# Fitting a helical minibinder to a Chloroflexus DUF2064 protein

The site on this DUF2064 domain-containing protein from Chloroflexus mixes aromatic and aliphatic side chains with charged ones, spread over loops and helices. The chemical problem is to cover greasy surface while leaving the polar groups beside it with either water or a partner.

Target sequence: MQRTTLILDRSSALRETFGIEASWWSNAFVTDLQALVLRVTGVPARVTATIQIAAEAIEGPLLIVSGDTPHLPESRIRDAYTLLDNGADLVIGLCDRGGWYALGVRQSTAIGRIPVTLEDLRPWLDGLQRRGLHVARLPLWFRITYPSDLATLAVALRTMPGNYAPATRHLLGDNASALEREWGA

Starting minibinder, 93 residues: MNLAEEVANFSAEERKILMQLLYIFEAAYLRKNGGYISPEKFDAYDELLDLLSQPVSDASKEAAKKAMKKFFEAFPDDADTIVAIVKLAKRMA

Here is the predicted structure of the unmutated complex.
């Protein structure tokens, strides 16, 4: 089965925290994630604002990446698919402030409807485990939710190859140099 | 070494930023080390993150101090980077 990667467009949520500039950030994030997915998997990502509609027609492995993680390490995508190939029914990457940044499923029809809300997530995971399905975890990561997260985003991108996330780097501009010496004494 | 004591006294905002910088550190470590991290190093990293995610309290301060010391000792070749991360988290908060 061909791998399907969905990028969940977070523009609506970003509008609440970034205001009128949200579309610039969301477009850059999605553009850079599309390049990342293509580089890692060789298959173009699909972009969606809603998980349920996009997931209904998909057979085989599905990975959903939150569209506000332009700094997502390549290993997160690679490891998610490796875990699914090795028998995990669900792979989840959680955020320290709640929610998830990555959600992978081996067969979407076996796990039912993927929840939209955090309140539904825990009961859903518990239900899968009670059915004997294997849930695997990726390391913790963070999403870019607030403008204050841009400082830490700039630090992350400085630790990565120079061609990583070029649209996001362009929007950050000279702000990255103002955060200079993030690893220097 | 004052590093563990400094982290033990971090505010909630300083803990949040430190956790994000630690996520970045772990990802950079894996990139530098061919995708490999020993179970001992990962356990020290994971334990520190778990404790930093708890609300600031006297109990969590003492636990975070111990976990920070263990983490620092688990990554002896990265000591300068870890010192820089802690200082940066404090400055960015």

All structures and effects on binding here are computed, not measured. Each step mutates the parent, meaning the best design so far.

## Step 1: Q20F

Binder Q20, in helix 2, lies against target F142 and hydrogen-bonds to target T152. Is Q20F tolerated without loss of affinity?

Prediction: No, much affinity is lost. No reliable binding mode emerges. Phenylalanine may be too rigid and nonpolar for this partly polar spot.

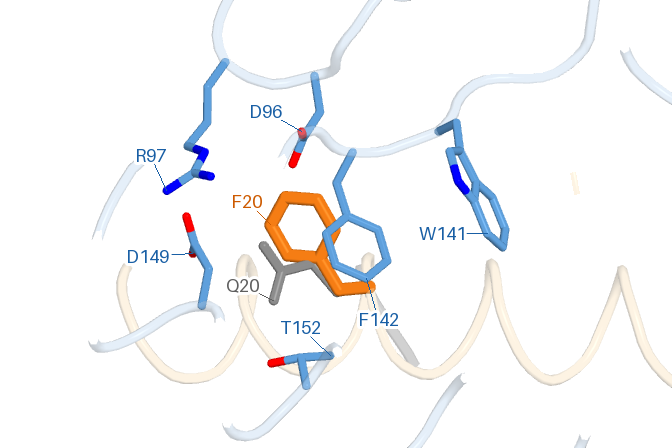
Q20F laid onto the parent's pose near target F142 and T152, with the old side chain gray, the new one orange and target residues blue. The close-ups each come from a single predicted structure, whose polar contacts are dashed; a bond that most other predictions lack is treated as absent in the text.

## Step 2: L88Y

Binder L88, in helix 5, touches target V155. Is the L88Y variant going to bind worse?

Prediction: No, about equally, and the parent stays. Tyrosine touches target V155 and L179, while the binder shifts and its F25 meets target W183. The position seems to accept extra bulk without profiting from it.

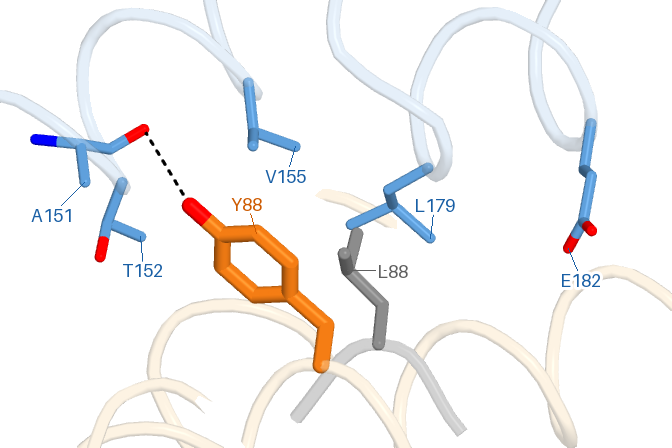
L88Y with target V155 and L179.

## Step 3: M19I

Binder M19, in helix 2, rests against target D96. Does M19I favour binding or disfavour it?

Prediction: It strongly disfavours it. The binder cannot be placed with confidence. Isoleucine branches close to the backbone and may not fit where flexible methionine does.

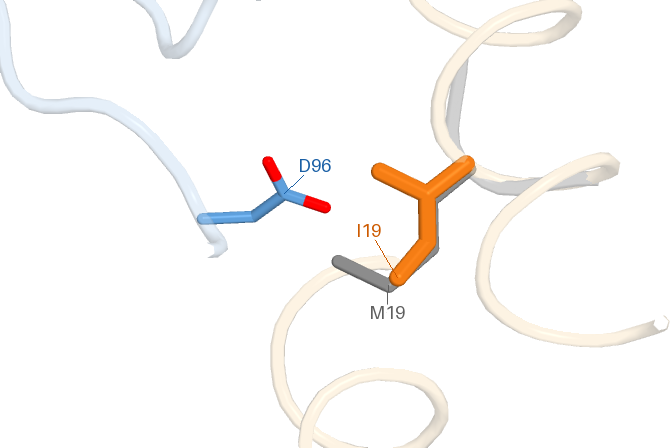
M19I laid onto the parent's pose beside target D96.

## Step 4: E26R

Binder E26, in helix 2, forms a salt bridge with target R76. Does affinity survive E26R?

Prediction: No, it falls steeply. No dependable complex results, plausibly because the mutation puts a positive charge next to target R76.

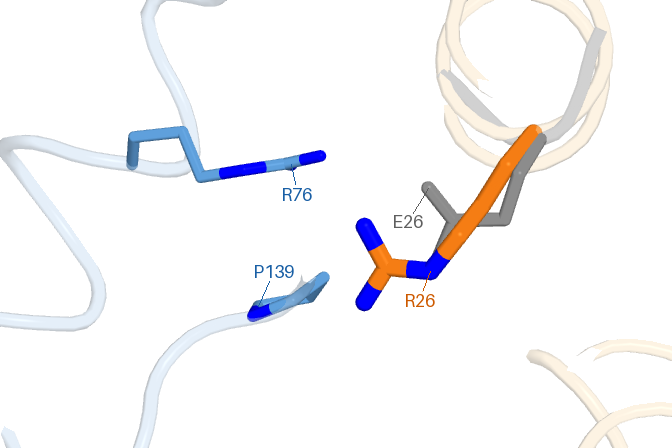
E26R laid onto the parent's pose near target R76 and P139.

## Step 5: Q20E

Q20E turns the binder amide that contacts target F142 and T152 into a carboxylate. Will this variant bind worse?

Prediction: No, about the same, so Q20 stays. The binder shifts, and E20 pairs with target R122 instead, while binder L30 reaches target W141. These contacts may offset the lost ones.

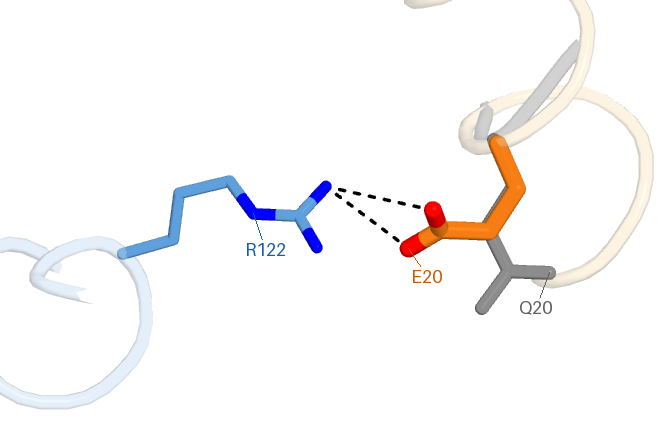
Q20E and target R122, with the parent laid onto the new pose.

## Step 6: I85L

Binder I85, in helix 5, leans on target W183. Does I85L help binding or hinder it?

Prediction: It hinders it. The binder moves, and although its L30 meets target W141, L85 finds no lasting partner. Since the two side chains are isomers, shape probably matters here.

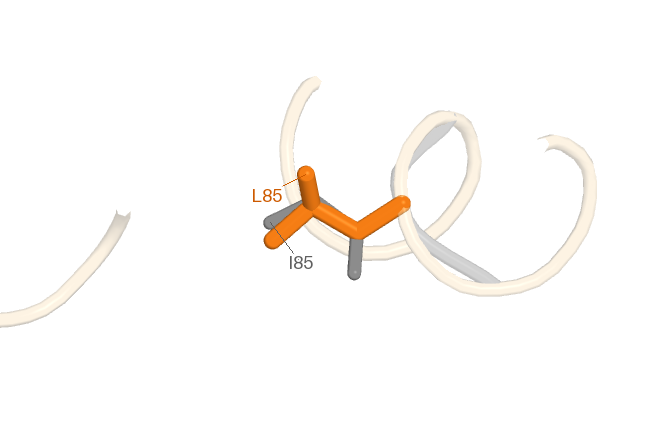
I85L, with the parent laid onto the new pose and no target residue close enough to draw.

## Step 7: Y23E

Binder Y23, in helix 2, nestles against target loop residues D96, L140, W141 and F142. Is Y23E tolerated without loss of affinity?

Prediction: No, the loss is large. No convincing arrangement is found. A carboxylate is probably costly to bury among hydrophobic groups and beside an aspartate.

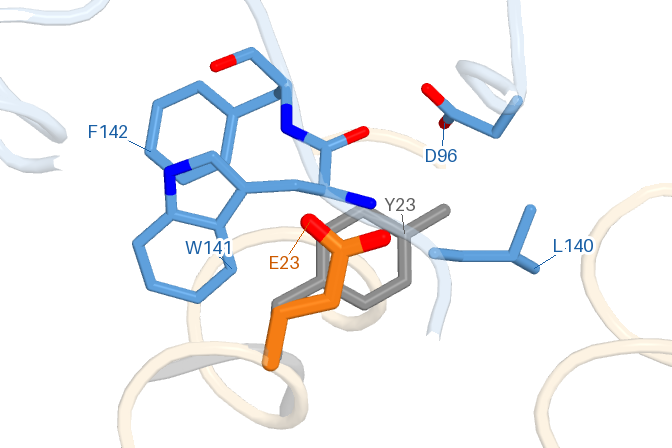
Y23E laid onto the parent's pose among target D96, L140, W141 and F142.

## Step 8: Y23P

Y23P removes the same binder ring from that largely hydrophobic patch. Is this variant going to bind worse?

Prediction: Yes, far worse. Its placement is uncertain. Proline lacks the backbone NH needed for helical hydrogen bonding and likely distorts helix 2.

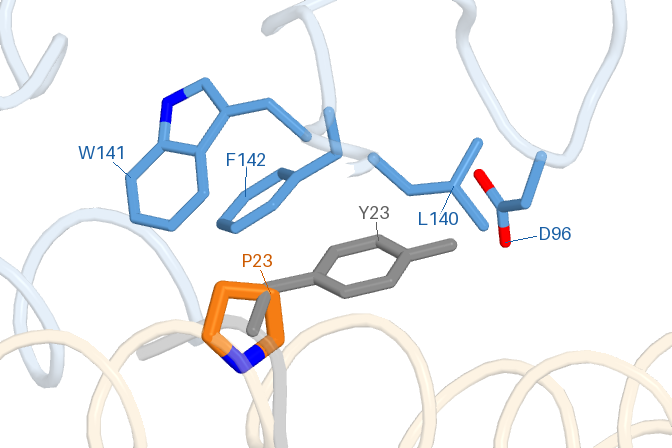
Y23P laid onto the parent's pose near target L140, W141 and F142.

## Step 9: E62K

Binder E62, in helix 4, has no persistent contact with the target. Does E62K favour binding or disfavour it?

Prediction: It disfavours it. K62 has no steady partner either, though the binder shifts and its L30 touches target W141. The contacts do not explain the loss.

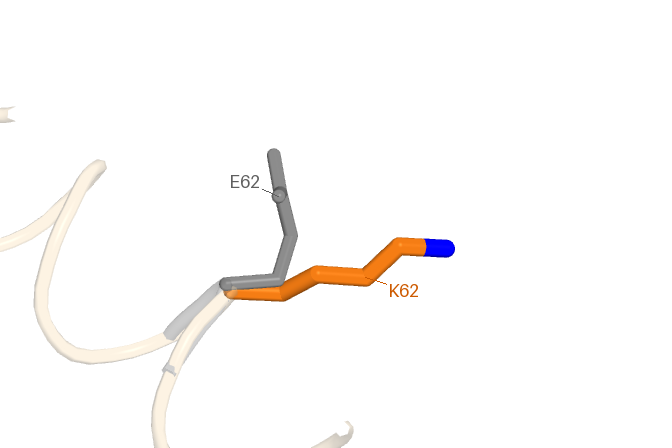
E62K, with the parent laid onto the new pose and no target residue near enough to show.

## Step 10: E26D

E26D shortens the binder side chain paired with target R76 but keeps its charge. Is affinity preserved?

Prediction: No, it drops sharply. There is no trustworthy complex to inspect. Aspartate is a poor helix former and holds its charge nearer the backbone, either of which could contribute.

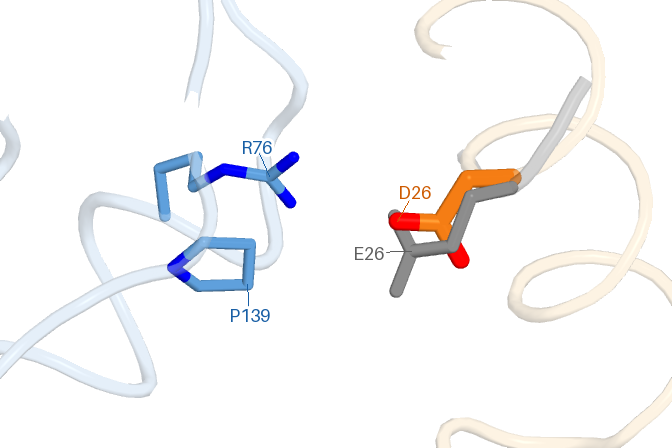
E26D laid onto the parent's pose near target R76 and P139.

## Step 11: A27V

Binder A27, in helix 2, sits against target W141. Will the A27V variant bind worse?

Prediction: Yes, much worse. The binder is displaced, and V27 touches target D96 instead. This parent seems unable to absorb the added bulk while staying in place.

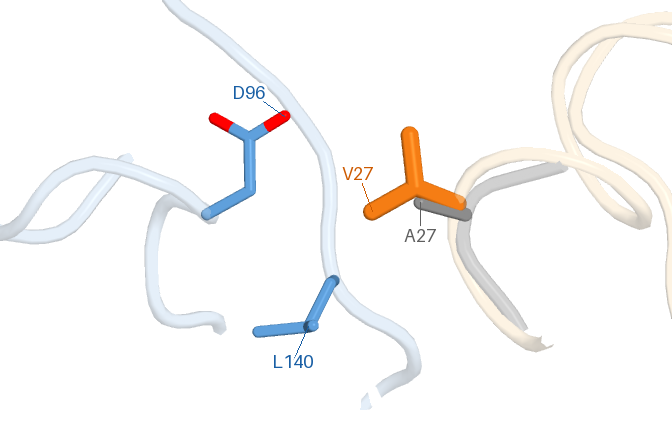
A27V near target D96 and L140, with the parent laid onto the new pose.

## Step 12: K16H

Binder K16, in helix 2, lies alongside target R97. Does K16H favour binding or disfavour it?

Prediction: It favours it, and this variant becomes the parent. H16 still touches target R97 and adds a hydrogen bond to target D96. Elsewhere, binder F25 meets target W183, and binder R91 forms a salt bridge with target E182. A mostly neutral histidine probably eases repulsion from the arginine while offering the aspartate a partner.

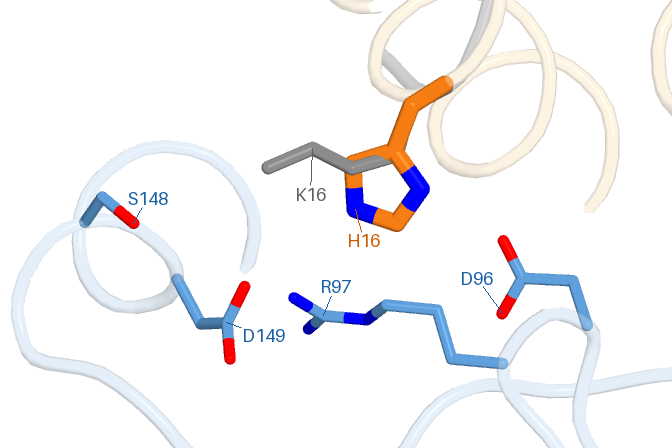
K16H with target D96 and R97.

## Step 13: E26I

In the new parent, binder E26 still pairs with target R76. Is E26I tolerated without loss of affinity?

Prediction: Yes, affinity is about unchanged, and the parent stays. I26 makes no stable contact, and binder Y23 loses touch with target F142. The salt bridge appears dispensable, at least with H16 present.

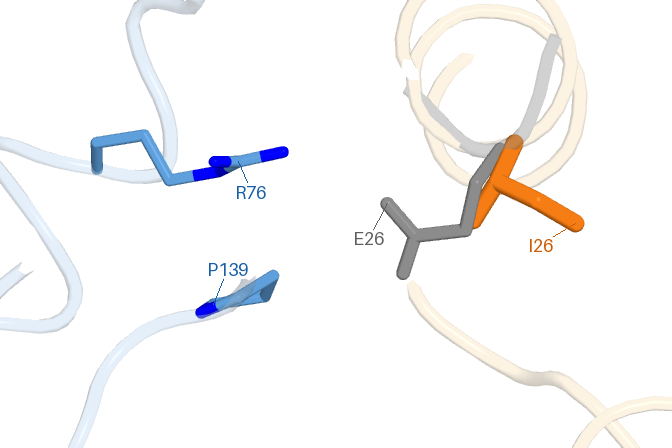
E26I with target R76 and P139.

## Step 14: A27V

Binder A27 still rests on target W141, now in a parent carrying H16. Is the A27V variant going to bind worse?

Prediction: No, about equally, so A27 stays. Valine touches target P73 and W141, perhaps compensating as binder Y23 loses target D96 and binder E26 loses its salt bridge. The contrast with step 11 suggests that H16 makes the interface more forgiving.

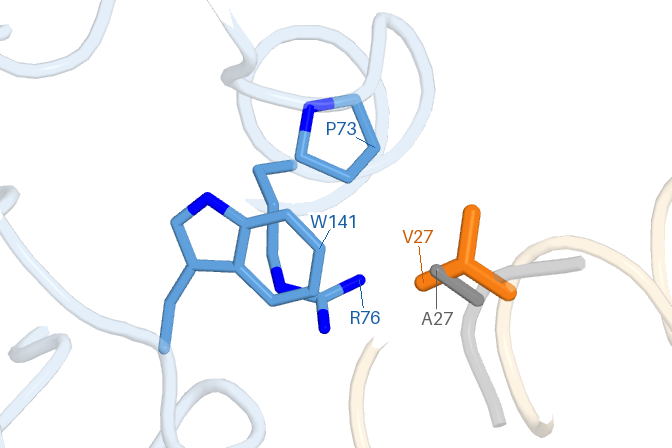
A27V with target P73, R76 and W141.

## Step 15: Y23L

Binder Y23 spans target D96, L140, W141 and F142. Does Y23L help binding or hinder it?

Prediction: It helps, and the mutation is carried forward. Leucine keeps the hydrophobic partners and gives up target D96, which gains packing from binder H16 and a hydrogen bond from binder Q20. The smaller side chain may leave room for these polar neighbours to reach the aspartate.

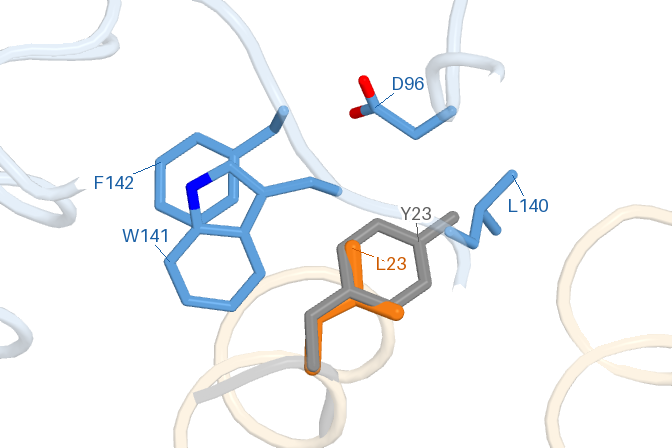
Y23L with target D96, L140, W141 and F142.

## Step 16: Q20R

Binder Q20 now hydrogen-bonds to target D96 and T152 and touches target F142. Is Q20R tolerated without loss of affinity?

Prediction: Yes, with little change, so the parent stays. R20 still touches target F142 and T152 and forms salt bridges with target D96 and D149. However, it sits near positively charged target R97, binder H16 loses its hold on D96, and binder L23 leaves F142. Gains and losses seem to cancel.

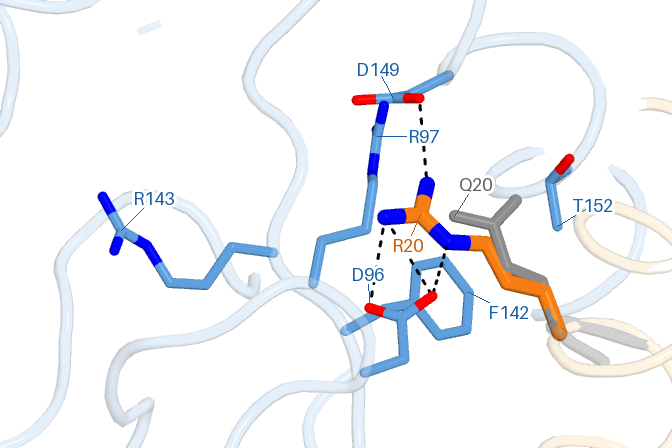
Q20R with target D96, R97, D149 and T152.

## The resulting design

The best design is K16H+Y23L, predicted to bind far better than the start, with a confidently modelled interface.

Final sequence: MNLAEEVANFSAEERHILMQLLLIFEAAYLRKNGGYISPEKFDAYDELLDLLSQPVSDASKEAAKKAMKKFFEAFPDDADTIVAIVKLAKRMA

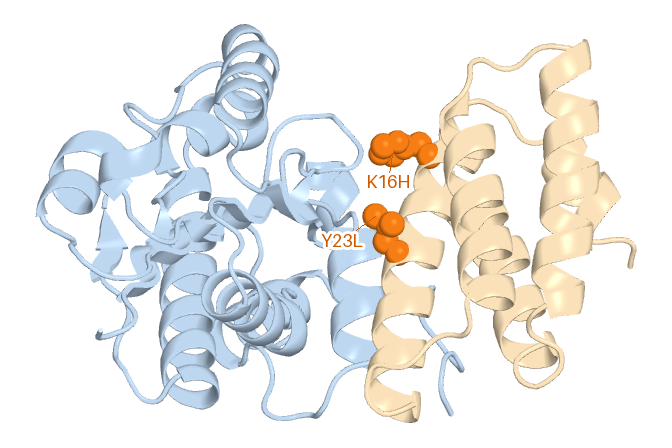
The whole final complex, with the target pale blue, the binder pale orange and the K16H+Y23L side chains as orange spheres.

## What this target wants

Binder helix 2 carries most of the modelled interface. The predictions favour histidine at 16 beside target D96 and R97, methionine at 19, a flexible polar residue at 20, and leucine at 23 against target L140, W141 and F142. Alanine is the safer choice at 27. Position 26 takes glutamate, or isoleucine when H16 is present.

Binder L21, I24 and F25 extend the hydrophobic face to target W183, and binder R31 hydrogen-bonds to the backbone of target T159, though none of these is varied here. In helix 5, the predictions prefer isoleucine to leucine at 85 and accept leucine or tyrosine at 88.

They argue against isoleucine at 19, phenylalanine at 20, glutamate or proline at 23, arginine or aspartate at 26, and lysine at 62. All of those are tested only on the starting design, and A27V shows that a mutation's predicted cost can depend on its parent.